# Fitting a nanobody to a greasy patch on trigger factor

A hydrophobic patch bordered by charged residues poses an awkward problem. A binder has to cover the nonpolar surface while leaving the polar groups around it satisfied, either by water or by new hydrogen bonds. Here the patch belongs to the FKBP-type PPIase domain of trigger factor from *Thermus thermophilus*, and the binder is a 125-residue nanobody.

The target sequence: KDHLFVRTEEGAEFPIDLAKALPHVREALLGKKAGDVVMVPVLNDKGEKVREVRTEVLEVKTLKLP

The starting nanobody: EVQLQASGGGFVQPGGSLRLSCAASGYTLSTYTVGWFRQAPGKEREFVSAITSSRGDNTYYADSVKGRFTISRDNSKNTVYLQMNSLRAEDTATYYCAPGFSSRGLTSLGGYIYWGQGTQVTVSS

This is the structural model for those sequences.
């Protein structure tokens, strides 16, 4: 599974382990590569999209499963 | 591998205090919004508190915990704390911390990246 390092529109940079990410975050980022800009949805408690966060993929590391 | 660890739960009498910790390894937690949520048996997970990092450390609290709980960040320890004072039976729950994408959507579960294991807080006489 992919392990991404990203930068958001607010300037925060952090890793995301796609295997642990909530489904809507994983779906938005799955298959993306360094340099891609992704609109990651933010859902309310009813599962409805209420906004998107512009997110740039800085690095992609693919974990090798045992 | 990135790990996020909520800890510090326990058994306490009403009126007592506990301090929960949200610590991370493999990345710098201070770059995230960090939120605390809790879930009692048979109830939905609900927002407790959050601290942001995008424009300084702004703090947010659910109405039910204002004045009793304090969220703080210690960057030297890569840890966010939730100090819980004047505990009540209704505070009994599993408490979870999670990293968030932004300073928006703080009170919604879907505004966070992932959820780790929680820590149990039991308030009973």
């Amino acid at each position: 599974k992919d392990h991404l390092f990203v930068r958001t529109e607010e300037g925060a940079e952090f890793p995301i382990d796609l295997a642990k990410a909530l489904p809507h975050v994983r779906e938005a980022l799955l298959g993306k590569k360094a340099g891609d800009v992704v609109m990651v949805p933010v859902l309310n408690d009813k599962g409805e999209k209420v906004r998107e966060v512009r997110t740039e993929v800085l690095e992609v590391k693919t974990l090798k499963l045992p | 591998e990135v790990q996020l660890q909520a800890s510090g739960g326990g058994f306490v009498q009403p009126g007592g205090s506990l301090r929960l910790s949200c610590a991370a390894s493999g990345y710098t937690l201070s770059t995230y919004t960090v939120g605390w949520f809790r879930q009692a048996p048979g109830k939905e997970r609900e927002f407790v508190s959050a601290i942001t990092s995008s424009r300084g450390d702004n703090t947010y609290y659910a109405d039910s915990v204002k004045g009793r709980f304090t969220i703080s960040r210690d960057n030297s320890k890569n840890t966010v704390y939730l100090q819980m004072n004047s505990l009540r039976a209704e505070d009994t729950a599993t408490y979870y911390c999670a990293p968030g994408f932004s300073s928006r959507g703080l009170t919604s579960l879907g505004g966070y990246i992932y959820w780790g294991q929680g820590t149990q807080v039991t308030v009973s006489s």

Every structure and outcome here is a model's prediction, untested by experiment. Residues are numbered sequentially along each chain, without an antibody numbering scheme. Mutations are always in the nanobody, and each variant is compared with the template, the best design up to that point.

## CDR3 along the target's backbone

We begin with I113D in CDR3. The isoleucine rests against the target's F14 and I16, and its backbone hydrogen-bonds to that of target L22. Following I113D, the complex is predicted to be less stable, and no reliable binding pose emerges. A carboxylate here would probably give up its water with only hydrocarbon in return.

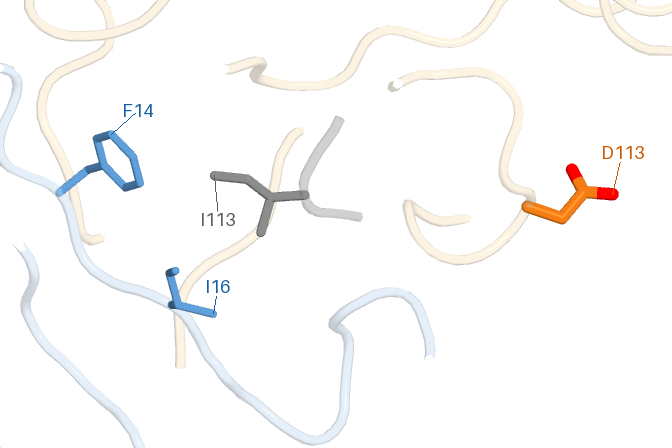
I113D overlaid on the template's pose near target F14 and I16, with the old side chain gray, the new one orange and target residues blue. These views use one predicted model apiece and draw its polar contacts as dashes; the description keeps to bonds found in a majority of the models.

Next come Y32N and G110R. In CDR1, Y32 lies against target F14 and P15 and hydrogen-bonds to the P15 backbone, while G110 makes backbone hydrogen bonds to target H24 and L43. The pair is expected to lower affinity, and the pose is uncertain. Asparagine offers less packing surface and arginine may crowd a close backbone approach, so either could be responsible.

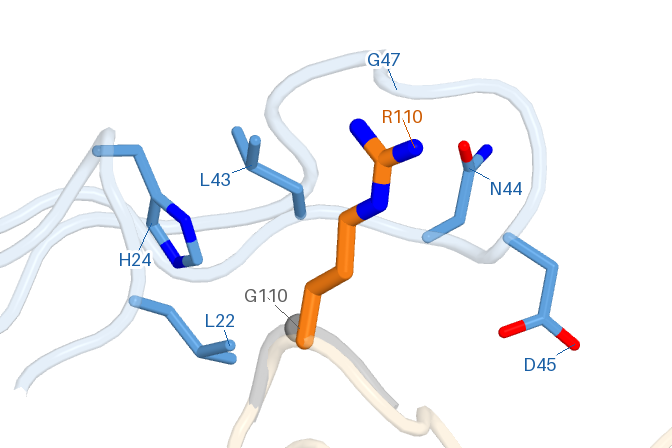
G110R with target L22, H24, L43, N44 and D45.

S108Y and I113A arrive together. S108 only grazes target L43, N44 and D45, and I113 sits on target F14 and I16. These substitutions enhance predicted affinity, and the variant becomes the template.

Y108 now lies against target L43, N44 and V50, while A113 keeps the isoleucine's partners and the backbone bond to L22. Elsewhere, binder Q3 gains a hydrogen bond to the target's D17 backbone, and binder P99 meets target F14. Binder E1 no longer sits near the like charge of D17, though binder V2 and Y32 lose hydrogen bonds. The tyrosine's broad ring is a plausible contributor, but the mutations cannot be credited separately.

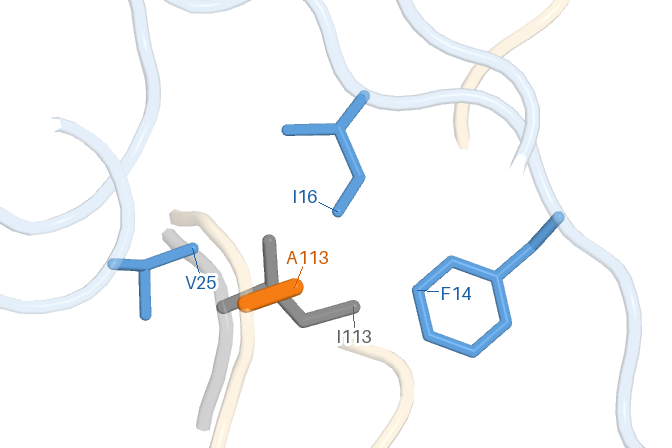
I113A with target F14, I16 and V25.

## The hydrophobic patch and its edges

G100S and F101W change adjacent CDR3 residues. G100 just brushes target F14, whereas F101 nestles among target F14, I16, V25, V40 and V53. This variant is predicted to bind far less favorably than the template. The serine still makes little contact, but the tryptophan keeps the old partners and also reaches target V6, T8, L29 and T55. The contacts don't explain the loss, although forcing in a larger ring might cause strain.

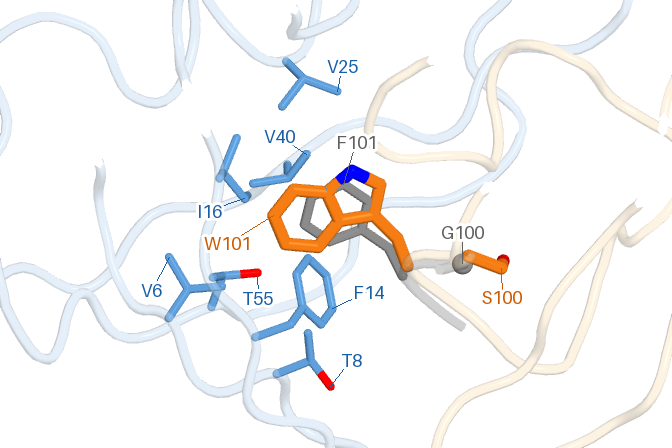
F101W and G100S with target V6, T8, F14, I16, V25, V40 and T55.

Y27R and Y108A replace tyrosines on either side of the patch. Y27 covers target F14 and P15, and Y108 covers target L43, N44 and V50. With both mutations, the modelled complex is less stable. R27 touches target F5 and forms a salt bridge with target E59, A108 retains only N44, and binder Q3 loses its hydrogen bond. The new ion pair apparently cannot repay the lost packing.

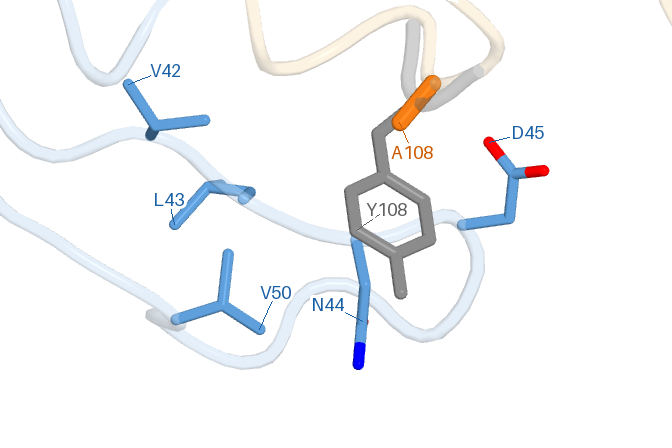
Y108A with target V42, L43, N44, D45 and V50.

P99I alters the base of CDR3, where the proline leans on target F14. It is expected to lower affinity sharply, and the model finds no convincing pose. Isoleucine is amply hydrophobic, so the problem may be shape: proline's ring restrains the backbone and could help aim the loop.

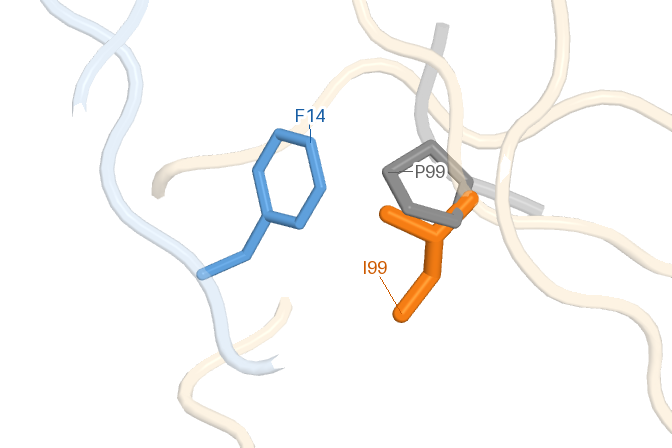
P99I beside target F14.

The next variant combines F101Y, S102Y, Y108W and Y114E. F101 occupies the patch, S102 hydrogen-bonds to target E10, Y108 rests on the rim around target N44, and Y114 skims target P15 and K20 through L22. Together the substitutions greatly reduce predicted affinity and leave the pose unresolved. A hydroxyl buried at 101 or a hydrogen bond lost at 102 could be costly, but four simultaneous changes obscure the cause.

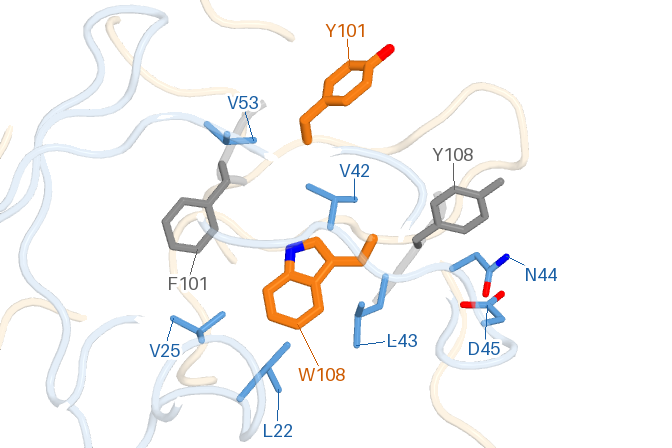
F101Y and Y108W overlaid on the template's pose, with target L22, V25, V42, L43, N44, D45 and V53.

G100L adds a side chain where glycine has only glancing contact with target F14. The variant is predicted to bind more favorably, and it takes over as the template. The leucine itself hardly reaches F14. Instead, binder V2 picks up target H3 and binder Y27 picks up target F5, while binder Y32 leaves target A12. The benefit may be indirect, coming from a small shift in how the nanobody sits.

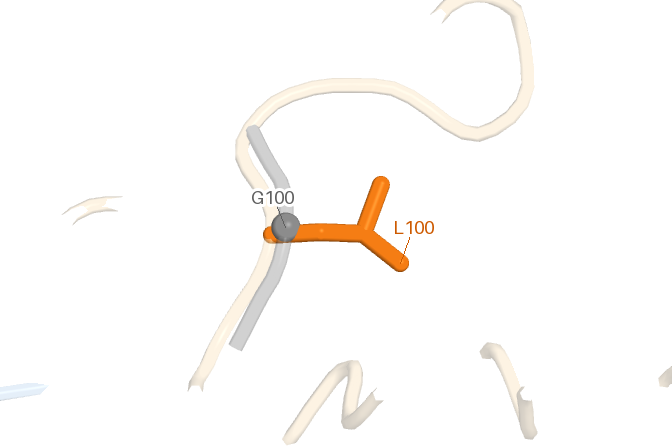
G100L, with no target residue close enough to be drawn.

## Where CDR1 and CDR3 meet the target

Y32I, F101L, Y108S and G111E are made at once. By now Y32 only grazes target E13 and F14. F101 fills the patch, Y108 lies on target N44 and V50, and G111 brushes target V42 and L43. The resulting complex is predicted to be much less stable, with no dependable pose. Losing the ring at 108 or placing a charge beside nonpolar residues at 111 might explain it, though neither is tested alone.

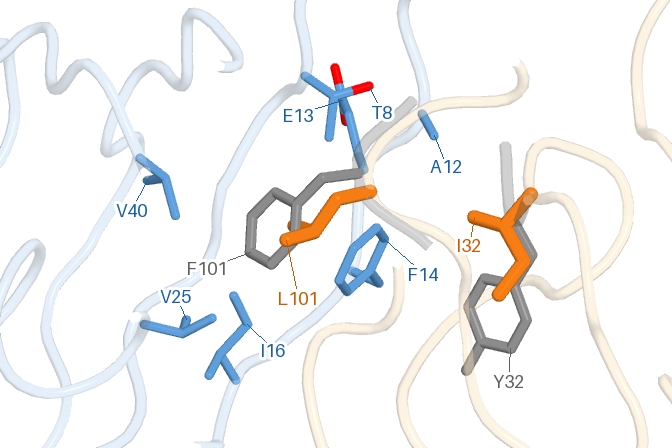
F101L and Y32I with target T8, A12, E13, F14, I16, V25 and V40.

Y32I appears again, now with D57G, L100G and L109F. Y32 and L100 both skim target F14, D57 in CDR2 has no lasting target contact, and L109 lightly touches target L22 and D45. This set is expected to raise affinity, and it becomes the template.

I32 settles against target A12 and F14, and F109 against target L22. G57 makes no steady contact, and the restored G100 only brushes F14. Closer nonpolar packing at 32 and 109 is a reasonable explanation, though no single mutation can claim the gain. Leucine at 100 is evidently dispensable in this combination.

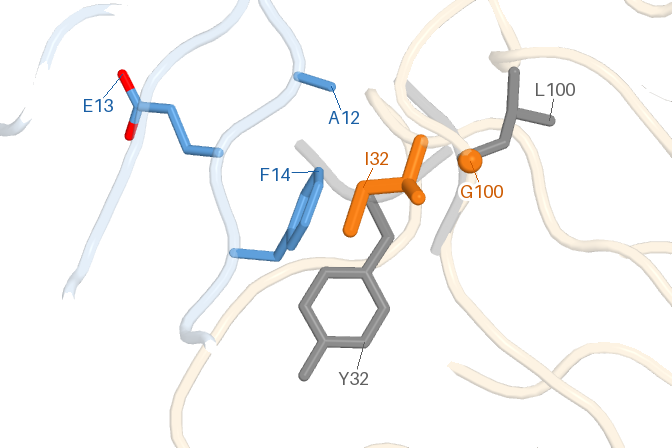
Y32I and L100G with target A12, E13 and F14.

F101L is then made alone, replacing the ring that sits among target F14, I16, V25, V40 and V53. The substitution is roughly neutral for predicted affinity, so the template keeps F101. Leucine contacts target V40 and V42, and binder Q3 loses its hydrogen bond to target D17. The patch seems to accept an aliphatic side chain, which suggests that F101L by itself does not account for the earlier large loss in a variant containing it.

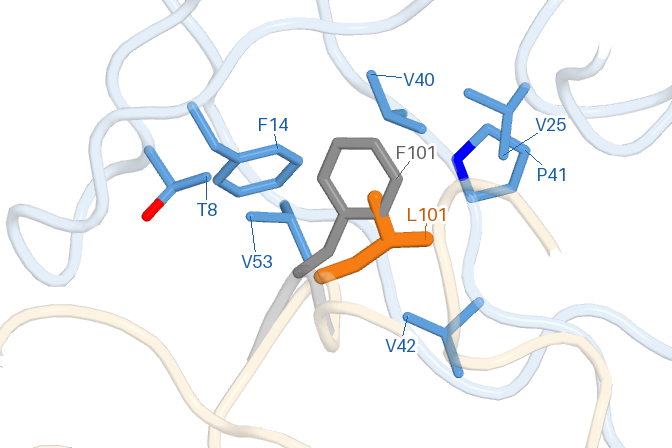
F101L with target T8, F14, V25, V40, P41, V42 and V53.

## Loop positions at the margins

T28S and T107L change residues with little direct role: T28 grazes target E13, and T107 has no steady partner on the target. The variant is computed to bind far less favorably than the template and has no well-defined pose. The old contacts offer no explanation.

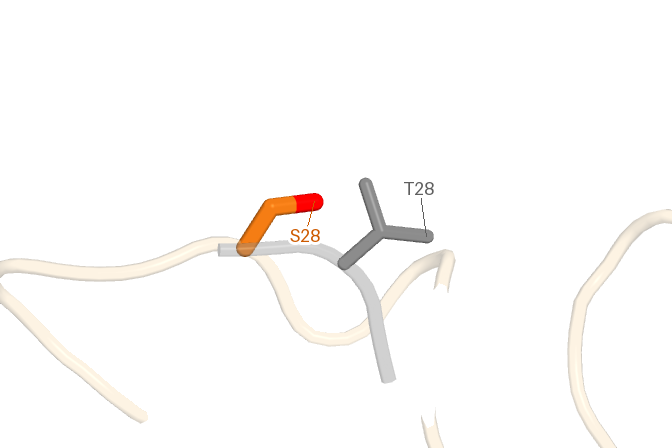
T28S, with no target residue near enough to be drawn.

T107L on its own replaces that same threonine. Following the mutation, the modelled complex is much less stable. Leucine makes no steady target contact either, yet this change is enough for a large loss without T28S. Threonine's hydroxyl or branched shape may help organize CDR3, which a view of the interface alone would miss.

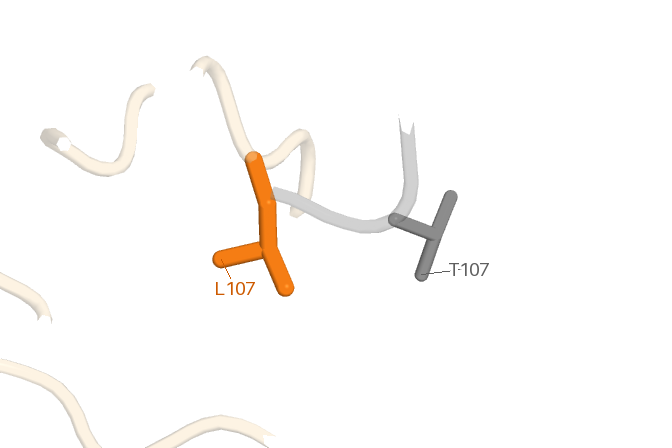
T107L with the template overlaid on the variant's pose and no target residue close enough to be drawn.

## The far end of CDR3 and the polar rim

A113D replaces the alanine that touches target I16 and pairs with the target's L22 backbone. It is expected to lower affinity substantially, and no trustworthy pose is found. Aspartate has now fared poorly against both isoleucine and alanine, which points to its charge more than its size.

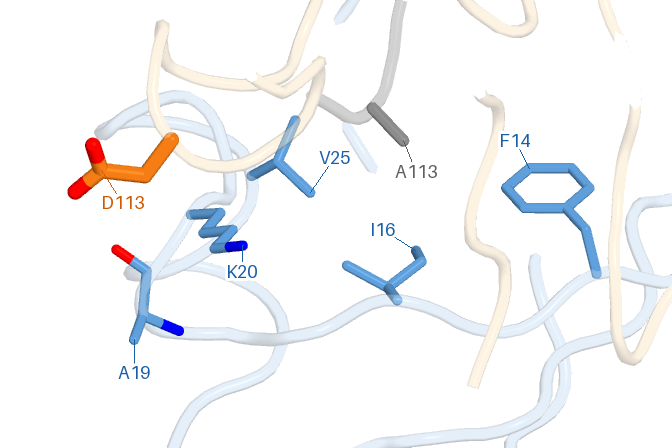
A113D overlaid on the template's pose, with target F14, I16, A19, K20 and V25.

Another variant joins A113D with L106F, Y108T and F109G. L106 has no steady target contact, while Y108 rests on target N44 and V50, F109 on target L22, and A113 on target I16. The substitutions strongly reduce predicted affinity, and the pose is again uncertain. Removing two rings may hurt, but A113D alone already produces a large loss, so we learn little about the others.

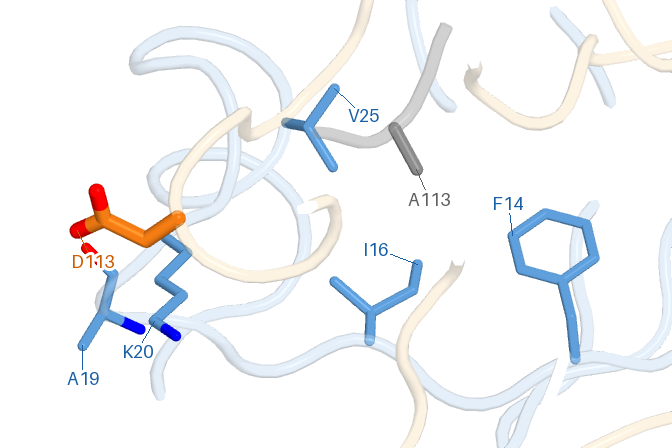
A113D from the four-mutation variant, overlaid on the template's pose with target F14, I16, A19, K20 and V25.

I32F is paired with S103K. I32 lies against target A12 and F14, and S103 hydrogen-bonds to target E10 through both backbone and side chain. This variant is predicted to bind much less favorably than the template, without a clear pose. Lysine near glutamate looks attractive, but its long chain may not reproduce serine's short-range bond. The ring at 32 could also contribute, although tyrosine served there in earlier templates.

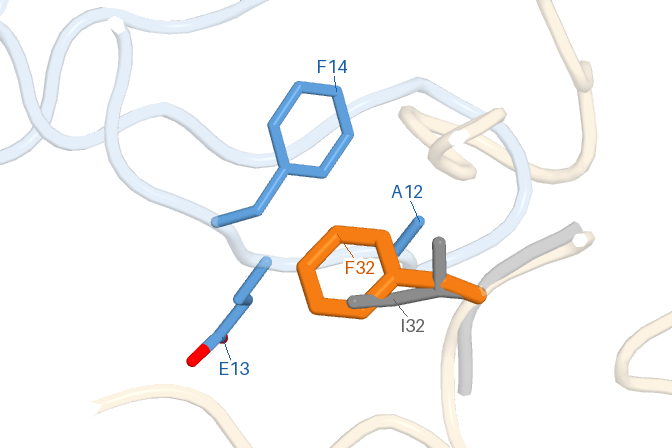
I32F overlaid on the template's pose, with target A12, E13 and F14.

T31I and Y108K come next. T31 hydrogen-bonds to the target's E13 backbone, and Y108 covers target N44 and V50. After these mutations, the complex is predicted to be far less stable. I31 touches target A12 but has no hydroxyl to make the bond. K108 keeps only N44, with no salt bridge to nearby target D45, and binder V2 loses target P15. Both the missing bond and the thinner packing probably count.

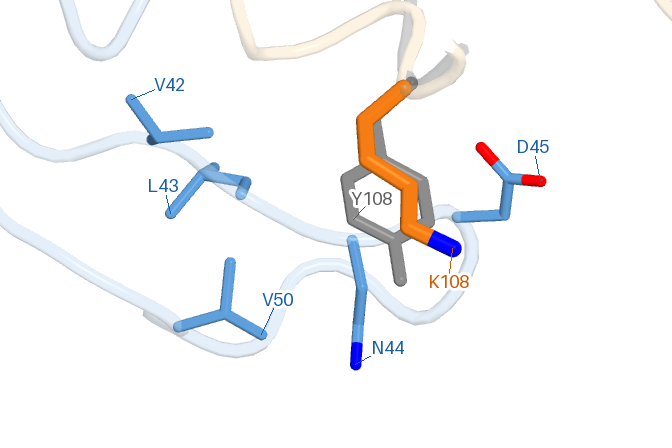
Y108K with target V42, L43, N44, D45 and V50.

Y114I changes a tyrosine that only skims target P15, K20, A21 and L22. It is expected to lower affinity steeply, and no reliable pose results. Such light contacts hardly explain the drop. The ring may instead support the nanobody's own structure where CDR3 rejoins the framework.

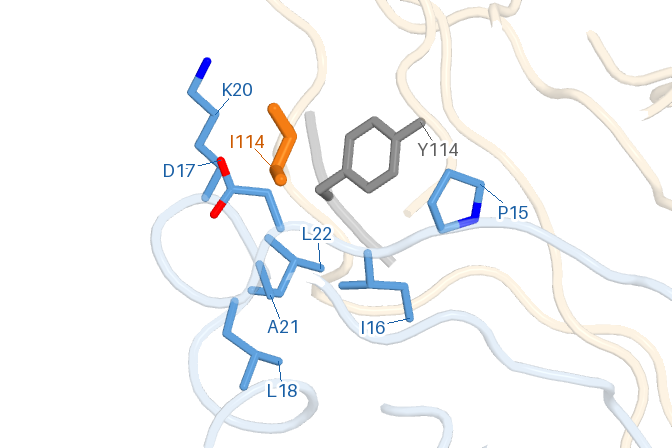
Y114I overlaid on the template's pose, with target P15, I16, D17, L18, K20, A21 and L22.

Y114P replaces the same lightly touching tyrosine with proline. This substitution greatly reduces predicted affinity, again with an unresolved pose. Proline constrains the backbone and removes its NH, but since isoleucine also does badly, the missing tyrosine side chain is the simpler shared explanation.

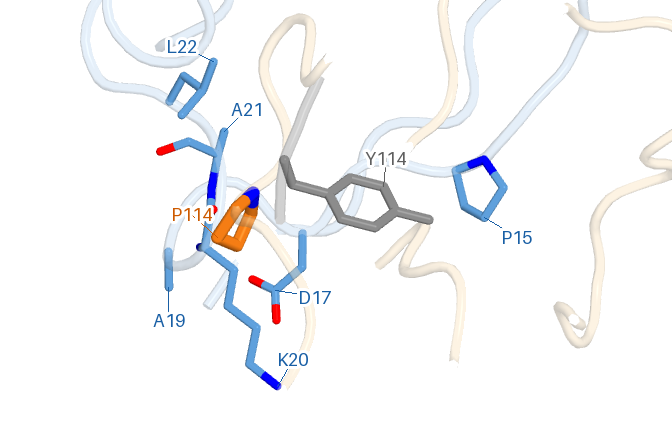
Y114P overlaid on the template's pose, with target P15, D17, A19, K20, A21 and L22.

## What this target wants

The best design carries Y32I, D57G, S108Y, L109F and I113A, with position 100 back at its original glycine. Its interface is modelled with confidence, and it is predicted to bind far better than the starting nanobody.

Its sequence: EVQLQASGGGFVQPGGSLRLSCAASGYTLSTITVGWFRQAPGKEREFVSAITSSRGGNTYYADSVKGRFTISRDNSKNTVYLQMNSLRAEDTATYYCAPGFSSRGLTYFGGYAYWGQGTQVTVSS

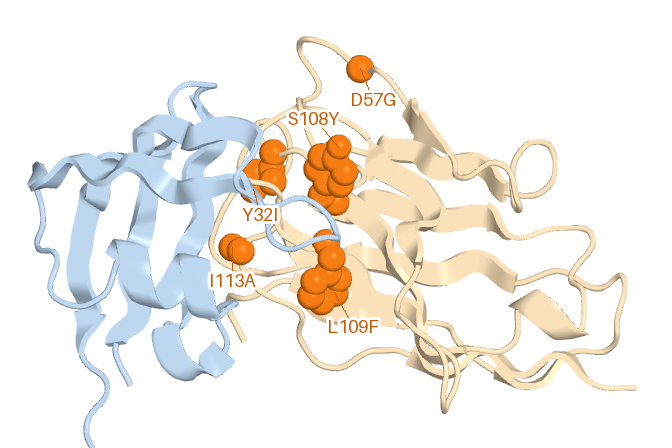
The whole final complex, with the target pale blue, the binder pale orange and side chains that differ from the start shown as orange spheres.

The predictions favor a moderately sized hydrophobic side chain at binder position 101, in the patch formed by target F14, I16, V25, V40 and V53. Phenylalanine and leucine do about equally well, whereas tryptophan and tyrosine appear only in poorer combinations. Position 113 suits a nonpolar residue, and alanine is enough.

Around that center, the favored design puts binder Y27, I32 and P99 against target F14, Y108 on target N44 and V50, and F109 and W115 on target L22. The support for I32, Y108 and F109 comes from combined mutations, so their individual value is uncertain.

At the polar edges, the predictions favor keeping short hydroxyl side chains: binder T31 for the target's E13 backbone, and binder S102 and S103 for target E10. The backbones of binder G110 and A113 supply further hydrogen bonds, to target H24 and L43 and to target L22 respectively.

The clearest things to avoid are aspartate at 113 and the tested replacements of P99, T107 and Y114. Each of these incurs a large predicted loss on its own, even though T107 and Y114 have little or no contact with the target.